Designing an antibody against a helical face of huntingtin

How does an antibody grip a surface where greasy side chains lie among charges of both signs? Covering the nonpolar patches also strips water from nearby lysines and carboxylates, which then need partners. That was the problem at this mostly helical site on huntingtin from Cacopsylla melanoneura. All structures and binding effects here were computed, not observed.

The target sequence, possibly a single domain, was MASLDKLVKSLESLNFLQTKSNQDETSVRRKEKISLCSTVTEMICSPNMKAAPNYSDVLTFAIESLLRMCNDNDSNVQMTADECLNKVIKAVVDRNIQKVLYELFKCPYF

The starting antibody Fv was VH: QVQLVQSGAEVKKPGASVKVSCKASGYTFDDYRDVWVRQAPGQGLEWMGDLFPKVSLTFYSENFKGRVTMTRDTSTSTVYMELSSLRSEDTAVYYCARSDYNTLAIEHWGQGTLVTVSS VL: DIQMTQSPSSLSASVGDRVTITCQASQDIYRYLSWYQQKPGKAPKLLIYYANNLEDGVPSRFSGSGSGQDYTLTISSLQPEDFATYYCLQNDDEPYTFGQGTKLEIK

Computed backbone of the complex, before any changes:
Amino acid sequence: MASLDKLVKSLESLNFLQTKSNQDETSVRRKEKISLCSTVTEMICSPNMKAAPNYSDVLTFAIESLLRMCNDNDSNVQMTADECLNKVIKAVVDRNIQKVLYELFKCPYF
Amino acid sequence: QVQLVQSGAEVKKPGASVKVSCKASGYTFDDYRDVWVRQAPGQGLEWMGDLFPKVSLTFYSENFKGRVTMTRDTSTSTVYMELSSLRSEDTAVYYCARSDYNTLAIEHWGQGTLVTVSS
Amino acid sequence: DIQMTQSPSSLSASVGDRVTITCQASQDIYRYLSWYQQKPGKAPKLLIYYANNLEDGVPSRFSGSGSGQDYTLTISSLQPEDFATYYCLQNDDEPYTFGQGTKLEIK
Repeated sequence: MASLDKLVKSLESLNFLQTKSNQDETSVRRKEKISLCSTVTEMICSPNMKAAPNYSDVLTFAIESLLRMCNDNDSNVQMTADECLNKVIKAVVDRNIQKVLYELFKCPYF
Repeated sequence: QVQLVQSGAEVKKPGASVKVSCKASGYTFDDYRDVWVRQAPGQGLEWMGDLFPKVSLTFYSENFKGRVTMTRDTSTSTVYMELSSLRSEDTAVYYCARSDYNTLAIEHWGQGTLVTVSS
Repeated sequence: DIQMTQSPSSLSASVGDRVTITCQASQDIYRYLSWYQQKPGKAPKLLIYYANNLEDGVPSRFSGSGSGQDYTLTISSLQPEDFATYYCLQNDDEPYTFGQGTKLEIK
């Protein structure tokens, strides 16, 4: 359905904005980033999306994307991303804990 | 950098199928969409669909959904587009291409494969 | 489907001219628009992405602008190698659609 495509597109846009937004248009991109974080979170937590056959891969992409936004230069974006990530984690515990832990500790270091 | 090399030109009769291959090199991540675009002679560009391995999804244009299949062989870094039930209006150059986060656009293109459908 | 209408369909210009090509979308596409150059017998080449970002290696005489439904590609001083066909693409909503193209020819 178009909603899964829109979720995937929203995740791509979020990652794009993180990659390209370090310099100009900070306030406009802040609003876009916050809106996308909220939209992605609402979609990934919806019952219809949880029933999708490839939900695990999309969930992994969503968590990875929100973690990148937690490292955004803008503190309002950081705070929104953290709230969204916590909401996603709460919505998917038990069945997806291994993927959640992997993405949280997927920093190239230890 | 990324290079996309497509299989050679093909001549087909109406009702047949064609499978175009696209081998990628210089590729190190699965964060790309593998895109297919076609161009009929003297005409513009038409998006056919894309395959996004990161989320295990394929998105087909409704204009082709019943006739097009896109697959990927990760061991050879090759993507395939198969178009069935060919018609004369399917005569076109078929491009494989790639899209990623850096552009949200189609930044790398293959050289194109001419498919001619004639009776 | 989102229709992308390019203007003009063809254009004759001289080296050194400033050239403007427009794309109009049938609905807001939120700057999910890219511009491509295609020379005869060649694959398209990305010029501009996300409405106004210049792709690496593309000359600075190319620029993009716009938002909402209306987008513009500008070539500030036309060079001999710029004679080609130009396409816009929206990828806001499926099916992703190209404009019909603008052929830029030598006057």

H: and L: mark the antibody's heavy and light chains, and unprefixed residues belong to the target. Numbering runs sequentially along each chain. Each mutant was compared with its parent, the best design up to that point.

When we introduced H:Arg33→Asn/H:Leu57→Lys/L:Asp93→Arg, the prediction was much looser binding. In the parent, H:Arg33 in CDR-H1 paired with Glu12, H:Leu57 in CDR-H2 lay against Leu4 and Asn54, and L:Asp93 in CDR-L3 sat near the like-charged Asp5. The mutant could not be placed reliably, so whether arginine relieved that repulsion stayed unknown.

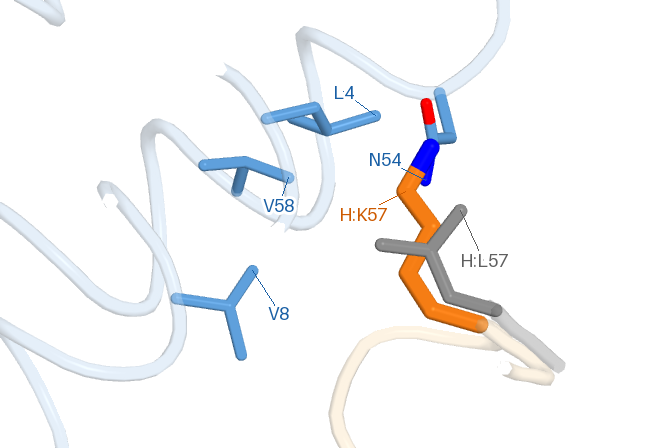
H:Leu57→Lys overlaid on the parent's pose near Leu4, Val8, Asn54 and Val58, with the old side chain gray, the new one orange and target residues blue. Only one of the repeated predictions is pictured each time, with dashes for its possible hydrogen bonds; the text counts only contacts that most of the models share.

Versus the parent, H:Ser56→Arg/H:Tyr101→Arg/H:Leu104→Pro was probably the weaker binder. H:Arg56 turned serine's hydrogen bond with Asp57 into a salt bridge and made a backbone hydrogen bond to Asn54. In CDR-H3, however, position 101 gave up Glu12 and Asn15 and only grazed Phe16, while proline lost leucine's hold on Glu12, Ser13 and Phe16. The lost packing apparently outweighed the new ion pair.

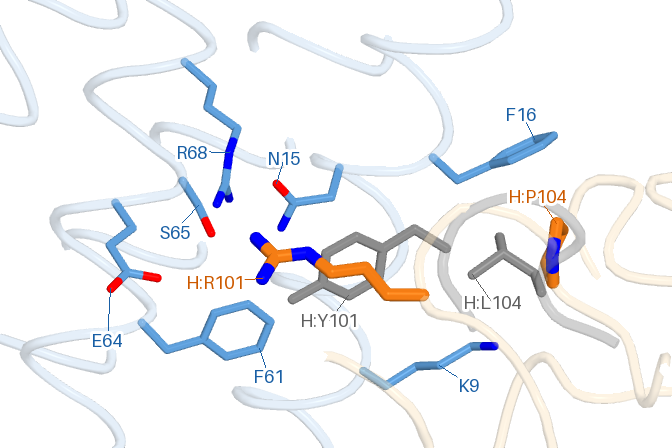
H:Tyr101→Arg/H:Leu104→Pro, with target residues including Asn15, Phe16 and Phe61.

Our model estimated that H:Tyr101→Phe/L:Arg31→Tyr/L:Tyr32→Phe greatly diminished binding. It gave no dependable pose. Both tyrosines kept their rings, but in CDR-L1 the substitutions removed the hydroxyl of L:Tyr32, which had hydrogen-bonded to Ser13, and the charge that paired L:Arg31 with Glu25 and Glu32. Those polar contacts may have helped set the orientation.

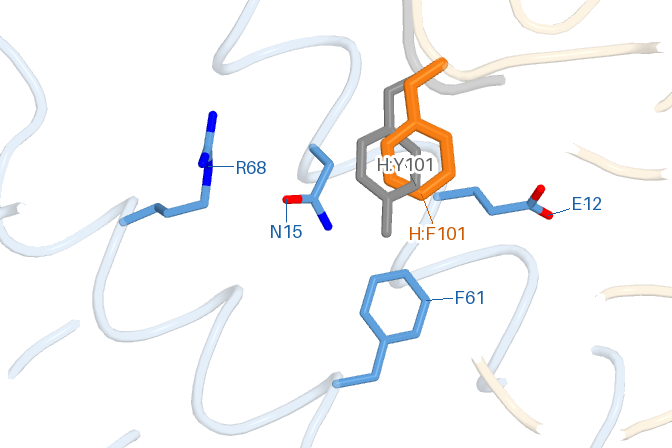
H:Tyr101→Phe beside Glu12, Asn15, Phe61 and Arg68.

With H:Val55→Phe/H:Thr103→Glu/L:Asn53→Leu, we saw far looser predicted binding. H:Val55 had nestled among Val8, Val58 and Phe61, with a backbone hydrogen bond to Asn54. H:Thr103 only brushed Phe16, and L:Asn53 had no lasting contact. A ring too large for the valine's niche was a plausible cause, though no reliable pose emerged to show it.

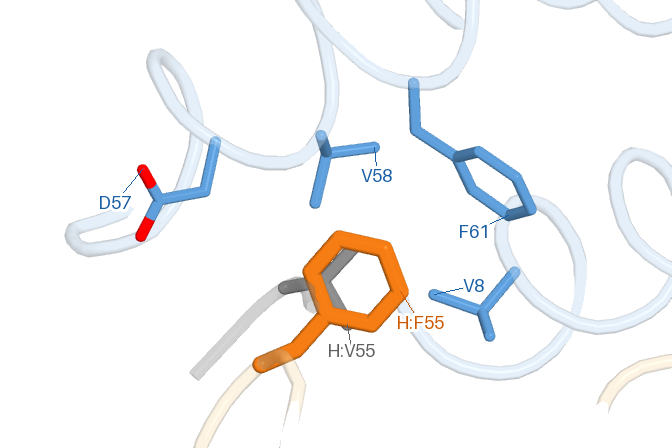
H:Val55→Phe among Val8, Asp57, Val58 and Phe61.

Against the parent, H:Val55→Trp/H:Asn102→Tyr/L:Arg31→Val was probably a much weaker binder. Its placement was uncertain. Tryptophan asked still more room of the same niche, valine removed the L:Arg31 salt bridges, and tyrosine added bulk where H:Asn102 had skimmed Phe16, Thr19 and Lys20. Any of these could have contributed.

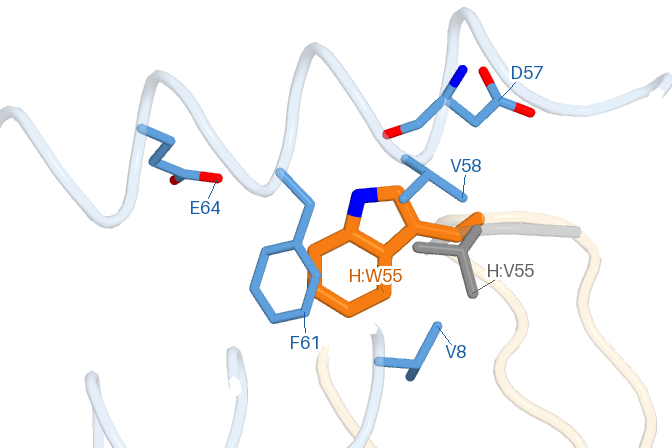
H:Val55→Trp overlaid on the parent's pose near Val8, Val58 and Phe61.

The model estimated that H:Val55→Ser/H:Tyr101→Ile/L:Tyr32→Lys sharply reduced binding. No trustworthy complex resulted. Serine was small enough for position 55 but offered a hydroxyl to nonpolar neighbours. Isoleucine removed the ring lying on Glu12 and Asn15, and lysine put a positive charge where L:Tyr32 had rested on Lys9, which could have been repulsive.

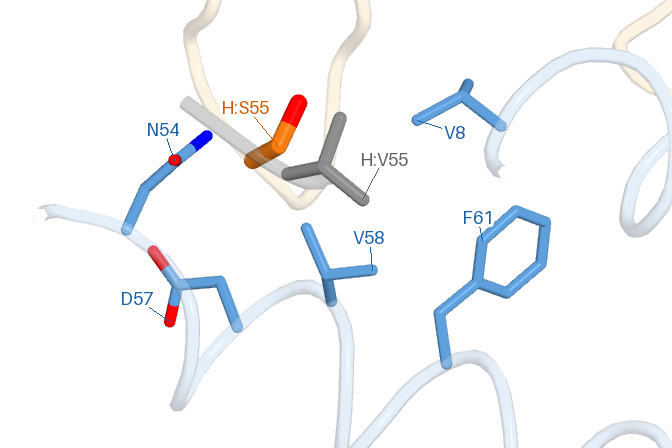
H:Val55→Ser overlaid on the parent's pose near Val8, Val58 and Phe61.

On introducing H:Phe52→Leu/H:Leu104→Gly/L:Tyr32→Leu, we obtained a prediction of much looser binding. H:Phe52 had covered Val8, Glu12 and Phe61, and the other two residues had lined the same target helix from Lys9 to Phe16. Every replacement was smaller, so too little packing may have remained, but the pose was too uncertain to tell.

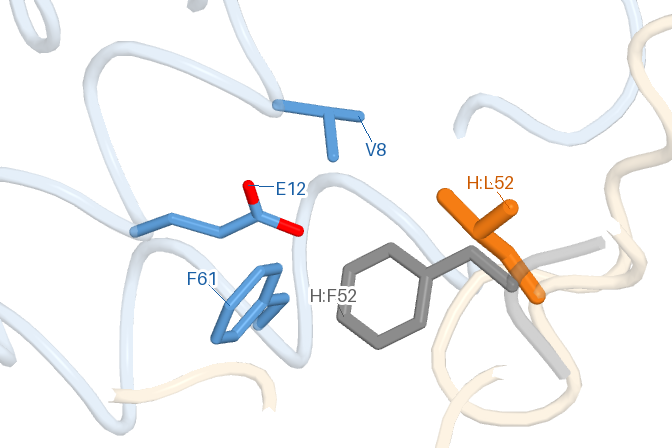
H:Phe52→Leu beside Val8, Glu12 and Phe61.

Versus the parent, H:Phe52→Arg/H:Lys54→Arg/H:Thr58→Ile, all in CDR-H2, was probably the stronger binder. H:Arg52 exchanged the ring's packing for a salt bridge with Asp5, a carboxylate otherwise confronted by light-chain acids. H:Arg54 kept lysine's dual role, lying on Phe61 and pairing with Glu64, while position 58 made no steady contact before or after. Elsewhere, H:Arg33 lost its packing on Glu12, L:Arg31 lost its bridge to Glu32, and the L:Asp93 repulsion with Asp5 eased. Giving Asp5 a partner seemed the likeliest benefit, though it was not tested alone. This mutant became the parent.

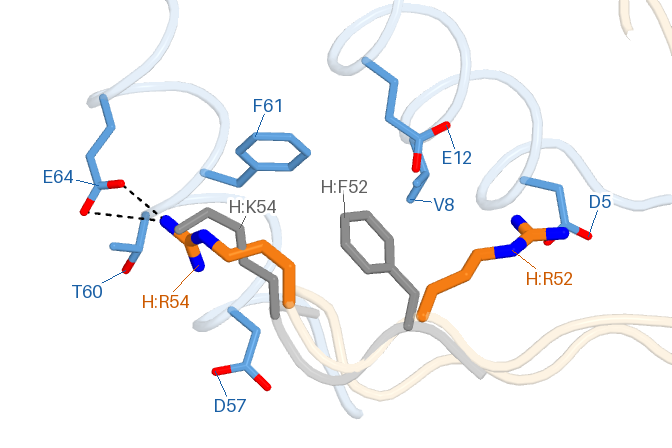
H:Phe52→Arg/H:Lys54→Arg, with target residues including Asp5, Glu12, Phe61 and Glu64.

Our model estimated that H:Arg33→Lys/H:Leu57→Lys/H:Thr103→Met greatly weakened binding. It found no convincing pose. Lysine preserved the charge facing Glu12, and position 103 had hardly engaged Phe16. H:Leu57, however, had packed on Leu4 and Asp5. Both mutants with lysine there fared poorly, hinting that a charge suited Leu4 badly despite the neighbouring acid.

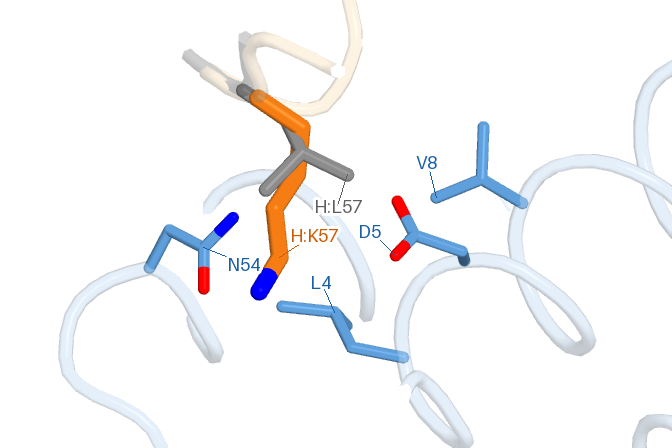
H:Leu57→Lys overlaid on the parent's pose near Leu4, Asp5, Val8 and Asn54.

When we introduced H:Thr103→Glu/H:Leu104→Ile/L:Asp92→Glu, predicted binding became far looser. Positions 103 and 92 had only grazed Phe16 and Lys9, respectively, whereas H:Leu104 packed on Glu12 and Phe16. Isoleucine branches closer to the backbone and may have fitted less well, or the added charge beside Phe16 may have been costly. Without a reliable pose, the cause stayed open.

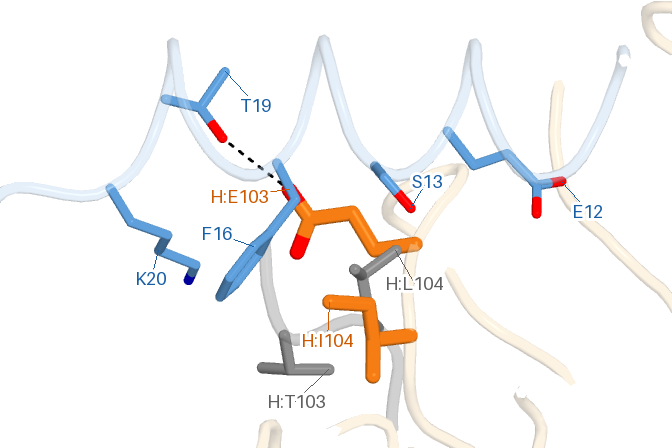
H:Thr103→Glu/H:Leu104→Ile near Glu12, Ser13, Phe16, Thr19 and Lys20.

Compared with the parent, H:Arg52→Ala/H:Leu57→Pro/L:Asp92→Trp was probably a much weaker binder. Alanine lost the Asp5 salt bridge and scarcely reached Val8. Proline kept Leu4 but not Asp5, and tryptophan, like aspartate, merely brushed Lys9. H:Pro53 gained packing on Val8 and Glu12, and L:Glu94 on Lys9, but H:Val55 and H:Tyr101 left Phe61 and H:Ser56 released Asp57. CDR-H2 appeared to have shifted at the expense of its grip.

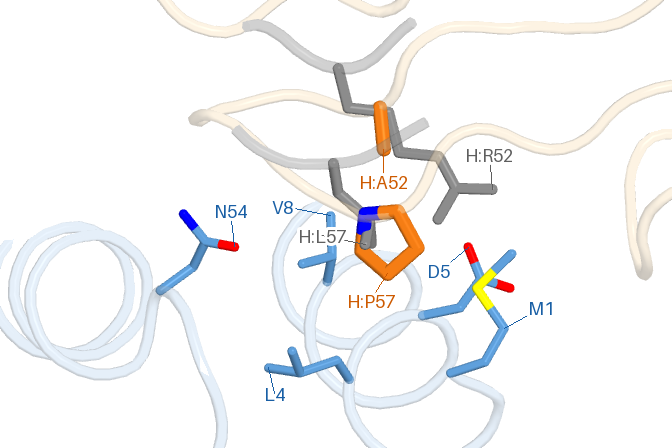
H:Arg52→Ala/H:Leu57→Pro near Met1, Leu4, Asp5, Val8 and Asn54.

By the model's estimate, H:Val55→Ala/H:Tyr101→Arg/H:Thr103→Ile strongly diminished binding. The complex was poorly defined. Alanine presumably underfilled the valine's niche, and arginine replaced a ring that in this parent lay on Glu12 and Phe61. Two supports around Phe61 thus changed together, along with the marginal contact at position 103.

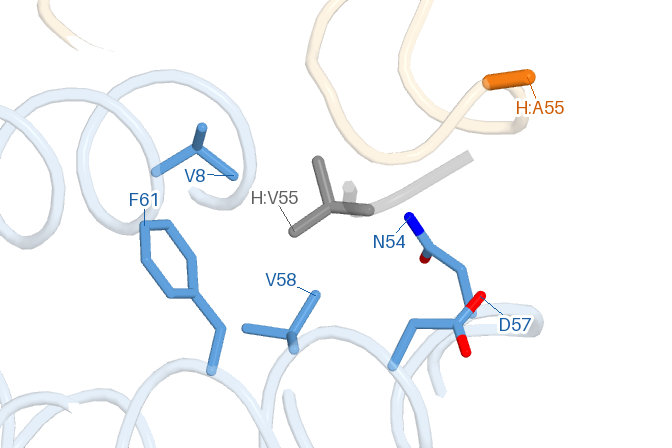
H:Val55→Ala overlaid on the parent's pose near Val8, Val58 and Phe61.

With H:Tyr101→Ile/H:Asn102→Leu/L:Asn91→Ser, the expectation was looser binding. H:Ile101 touched Asn15 instead of Glu12 and Phe61, and H:Leu102 still only skimmed Phe16. L:Ser91 kept the hydrogen bond to Lys9, as a backbone contact can, while L:Tyr50 lost its packing on Arg29. Losing the broad ring at position 101 was the most apparent cost.

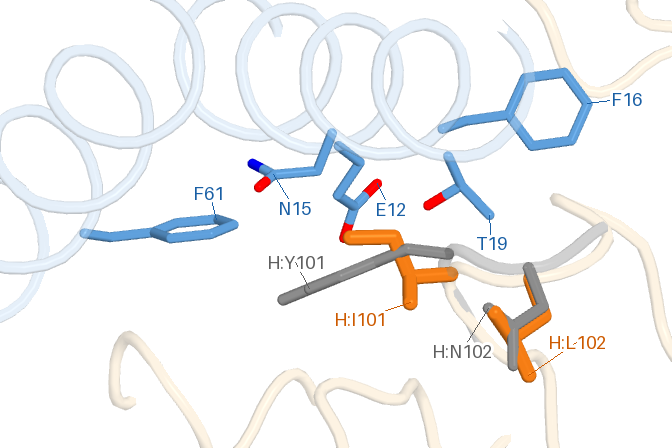
H:Tyr101→Ile/H:Asn102→Leu near Glu12, Asn15, Phe16, Thr19 and Phe61.

Versus the parent, H:Arg33→Asn/H:Glu107→Ser/L:Tyr96→Asp was probably the stronger binder. In CDR-L3, L:Asp96 formed a salt bridge with Lys9, which tyrosine had hardly reached. H:Asn33 held Glu12 by a hydrogen bond in place of a salt bridge, and position 107 stayed off the target. H:Arg52 now packed on Val8 and Lys9 and paired with Glu12 as well as Asp5. The new aspartate may have offset that arginine's closeness to Lys9. H:Arg33→Asn had also appeared in a mutant that fared badly, so its value could not be judged apart from its companions. This mutant became the parent.

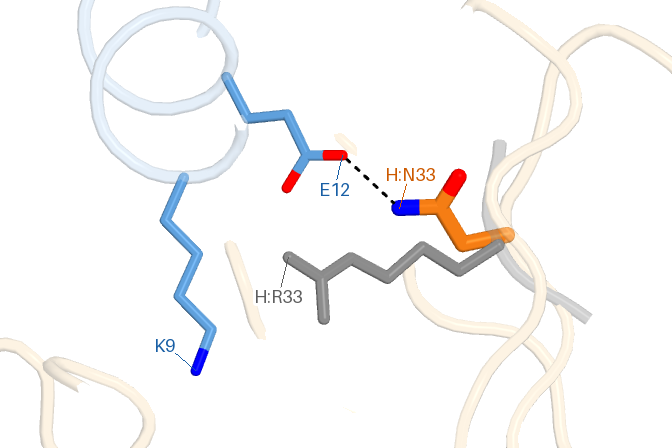
H:Arg33→Asn beside Lys9 and Glu12.

Our model estimated that H:Arg52→Ser/H:Leu104→Phe/L:Asp93→Asn greatly reduced binding. No dependable pose remained. Serine could not span Asp5 and Glu12, and phenylalanine may have crowded leucine's place against Glu12, Ser13 and Phe16. Any relief from neutralizing L:Asp93, which again lay near Asp5, was evidently insufficient.

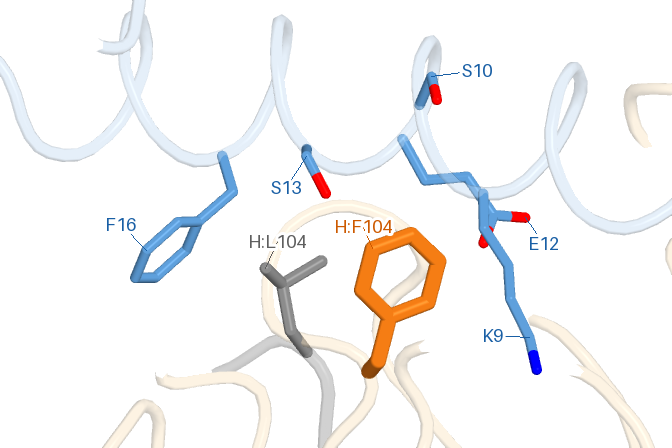
H:Leu104→Phe overlaid on the parent's pose near Glu12, Ser13 and Phe16.

When we introduced H:Arg54→Tyr/H:Val55→Tyr/L:Tyr50→Phe, the forecast was much looser binding. The substitutions removed the charge that paired with Glu64, put another large ring in the valine's niche, and deleted the CDR-L2 hydroxyl that hydrogen-bonded to Glu32. The mutant had no credible placement, so these possible costs could not be separated.

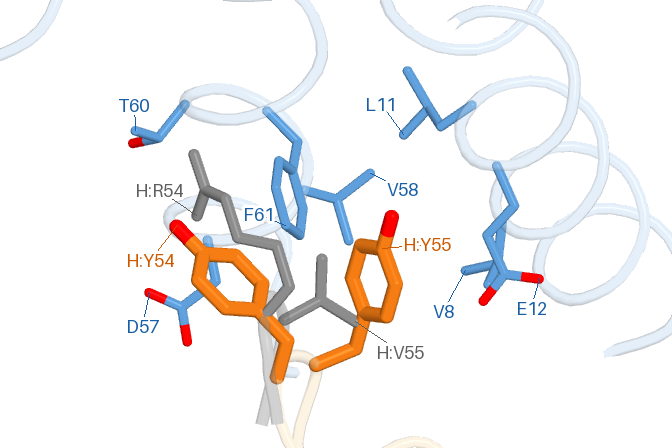
H:Arg54→Tyr/H:Val55→Tyr, with target residues including Val8, Val58 and Phe61.

Against the parent, H:Arg54→Glu/L:Arg31→Asp/L:Asn91→Arg was probably a far weaker binder. H:Glu54 still lay on Phe61 but faced Glu64 with a like charge, and L:Asp31 similarly opposed Glu32. L:Arg91 kept its backbone hydrogen bond while bringing positive charge to Lys9. H:Leu104 slid from Phe16 toward Lys9 as H:Asn102 moved onto Phe16, and hydrogen bonds from L:Tyr50 to Glu32 and L:Asp92 to Lys6 disappeared. Turning attraction into repulsion offered a ready explanation.

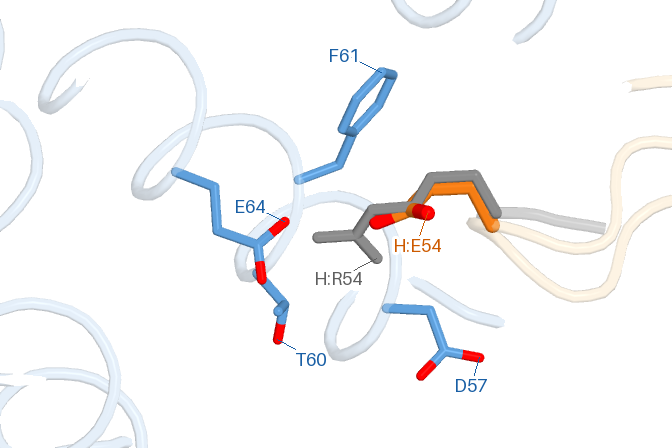
H:Arg54→Glu near Asp57, Thr60, Phe61 and Glu64.

The model estimated that H:Leu104→Pro/L:Tyr50→Lys/L:Asp92→His markedly diminished binding, by a large margin. Proline kept Phe16 but lost Glu12 and Ser13. L:Lys50 stayed on Phe16 and paired with Glu32, but L:Arg31 lost its own bridge to that acid. Histidine gave up the salt bridge and backbone hydrogen bond to Lys6 and only grazed Lys9, while L:Asp93 turned from Asp5 to Lys6. The new ion pairs seemed merely to replace old ones, leaving the lost packing uncompensated.

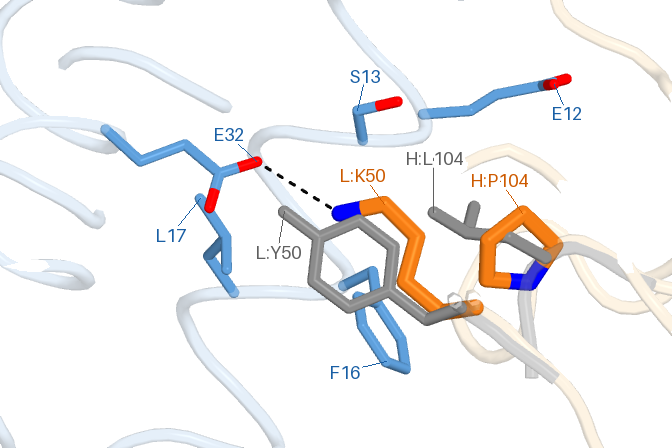
H:Leu104→Pro/L:Tyr50→Lys near Glu12, Ser13, Phe16, Leu17 and Glu32.

The best design overall carried H:Arg33→Asn/H:Phe52→Arg/H:Lys54→Arg/H:Thr58→Ile/H:Glu107→Ser/L:Tyr96→Asp. It was predicted to bind far better than the start, with moderate confidence in the modelled interface.

Its sequence was VH: QVQLVQSGAEVKKPGASVKVSCKASGYTFDDYNDVWVRQAPGQGLEWMGDLRPRVSLIFYSENFKGRVTMTRDTSTSTVYMELSSLRSEDTAVYYCARSDYNTLAISHWGQGTLVTVSS VL: DIQMTQSPSSLSASVGDRVTITCQASQDIYRYLSWYQQKPGKAPKLLIYYANNLEDGVPSRFSGSGSGQDYTLTISSLQPEDFATYYCLQNDDEPDTFGQGTKLEIK

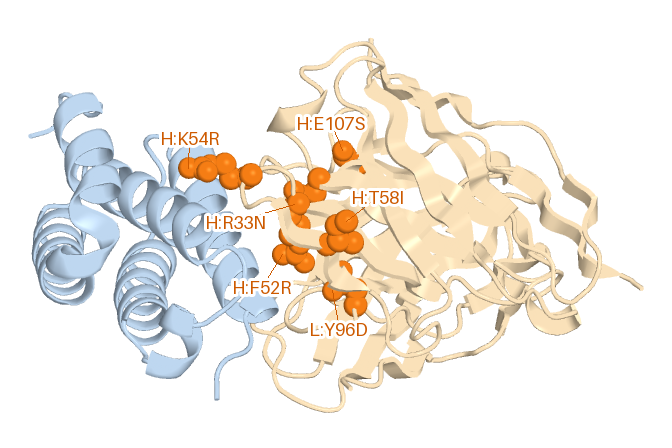
The final complex, with the target pale blue, the antibody pale orange and side chains that differ from the start as orange spheres.

What, then, did this target want? Substitutions always came in groups, so preferences at single positions remain inferences. The predictions favored charges matched to their neighbours: H:Arg52 reaching Asp5 and Glu12, a long basic side chain at H:54 for Phe61 and Glu64, L:Arg31 for Glu32, and L:Asp92 and L:Asp96 for Lys6 and Lys9. With H:Arg52 beside it, neutral H:Asn33 was enough at Glu12.

Between those charges, the predictions favored closely fitted packing: H:Val55 among Val8, Val58 and Phe61, H:Leu57 on Leu4, and H:Leu104 against Glu12, Ser13 and Phe16. They also favored keeping H:Tyr101 over Glu12, with L:Tyr32 and L:Tyr50 hydrogen-bonding to Ser13 and Glu32. They argued against resizing or reshaping the aliphatic residues at H:55 and H:104, shortening H:Arg52, placing like charges opposite Glu32, Glu64 or Lys9, and giving up established packing for one more salt bridge.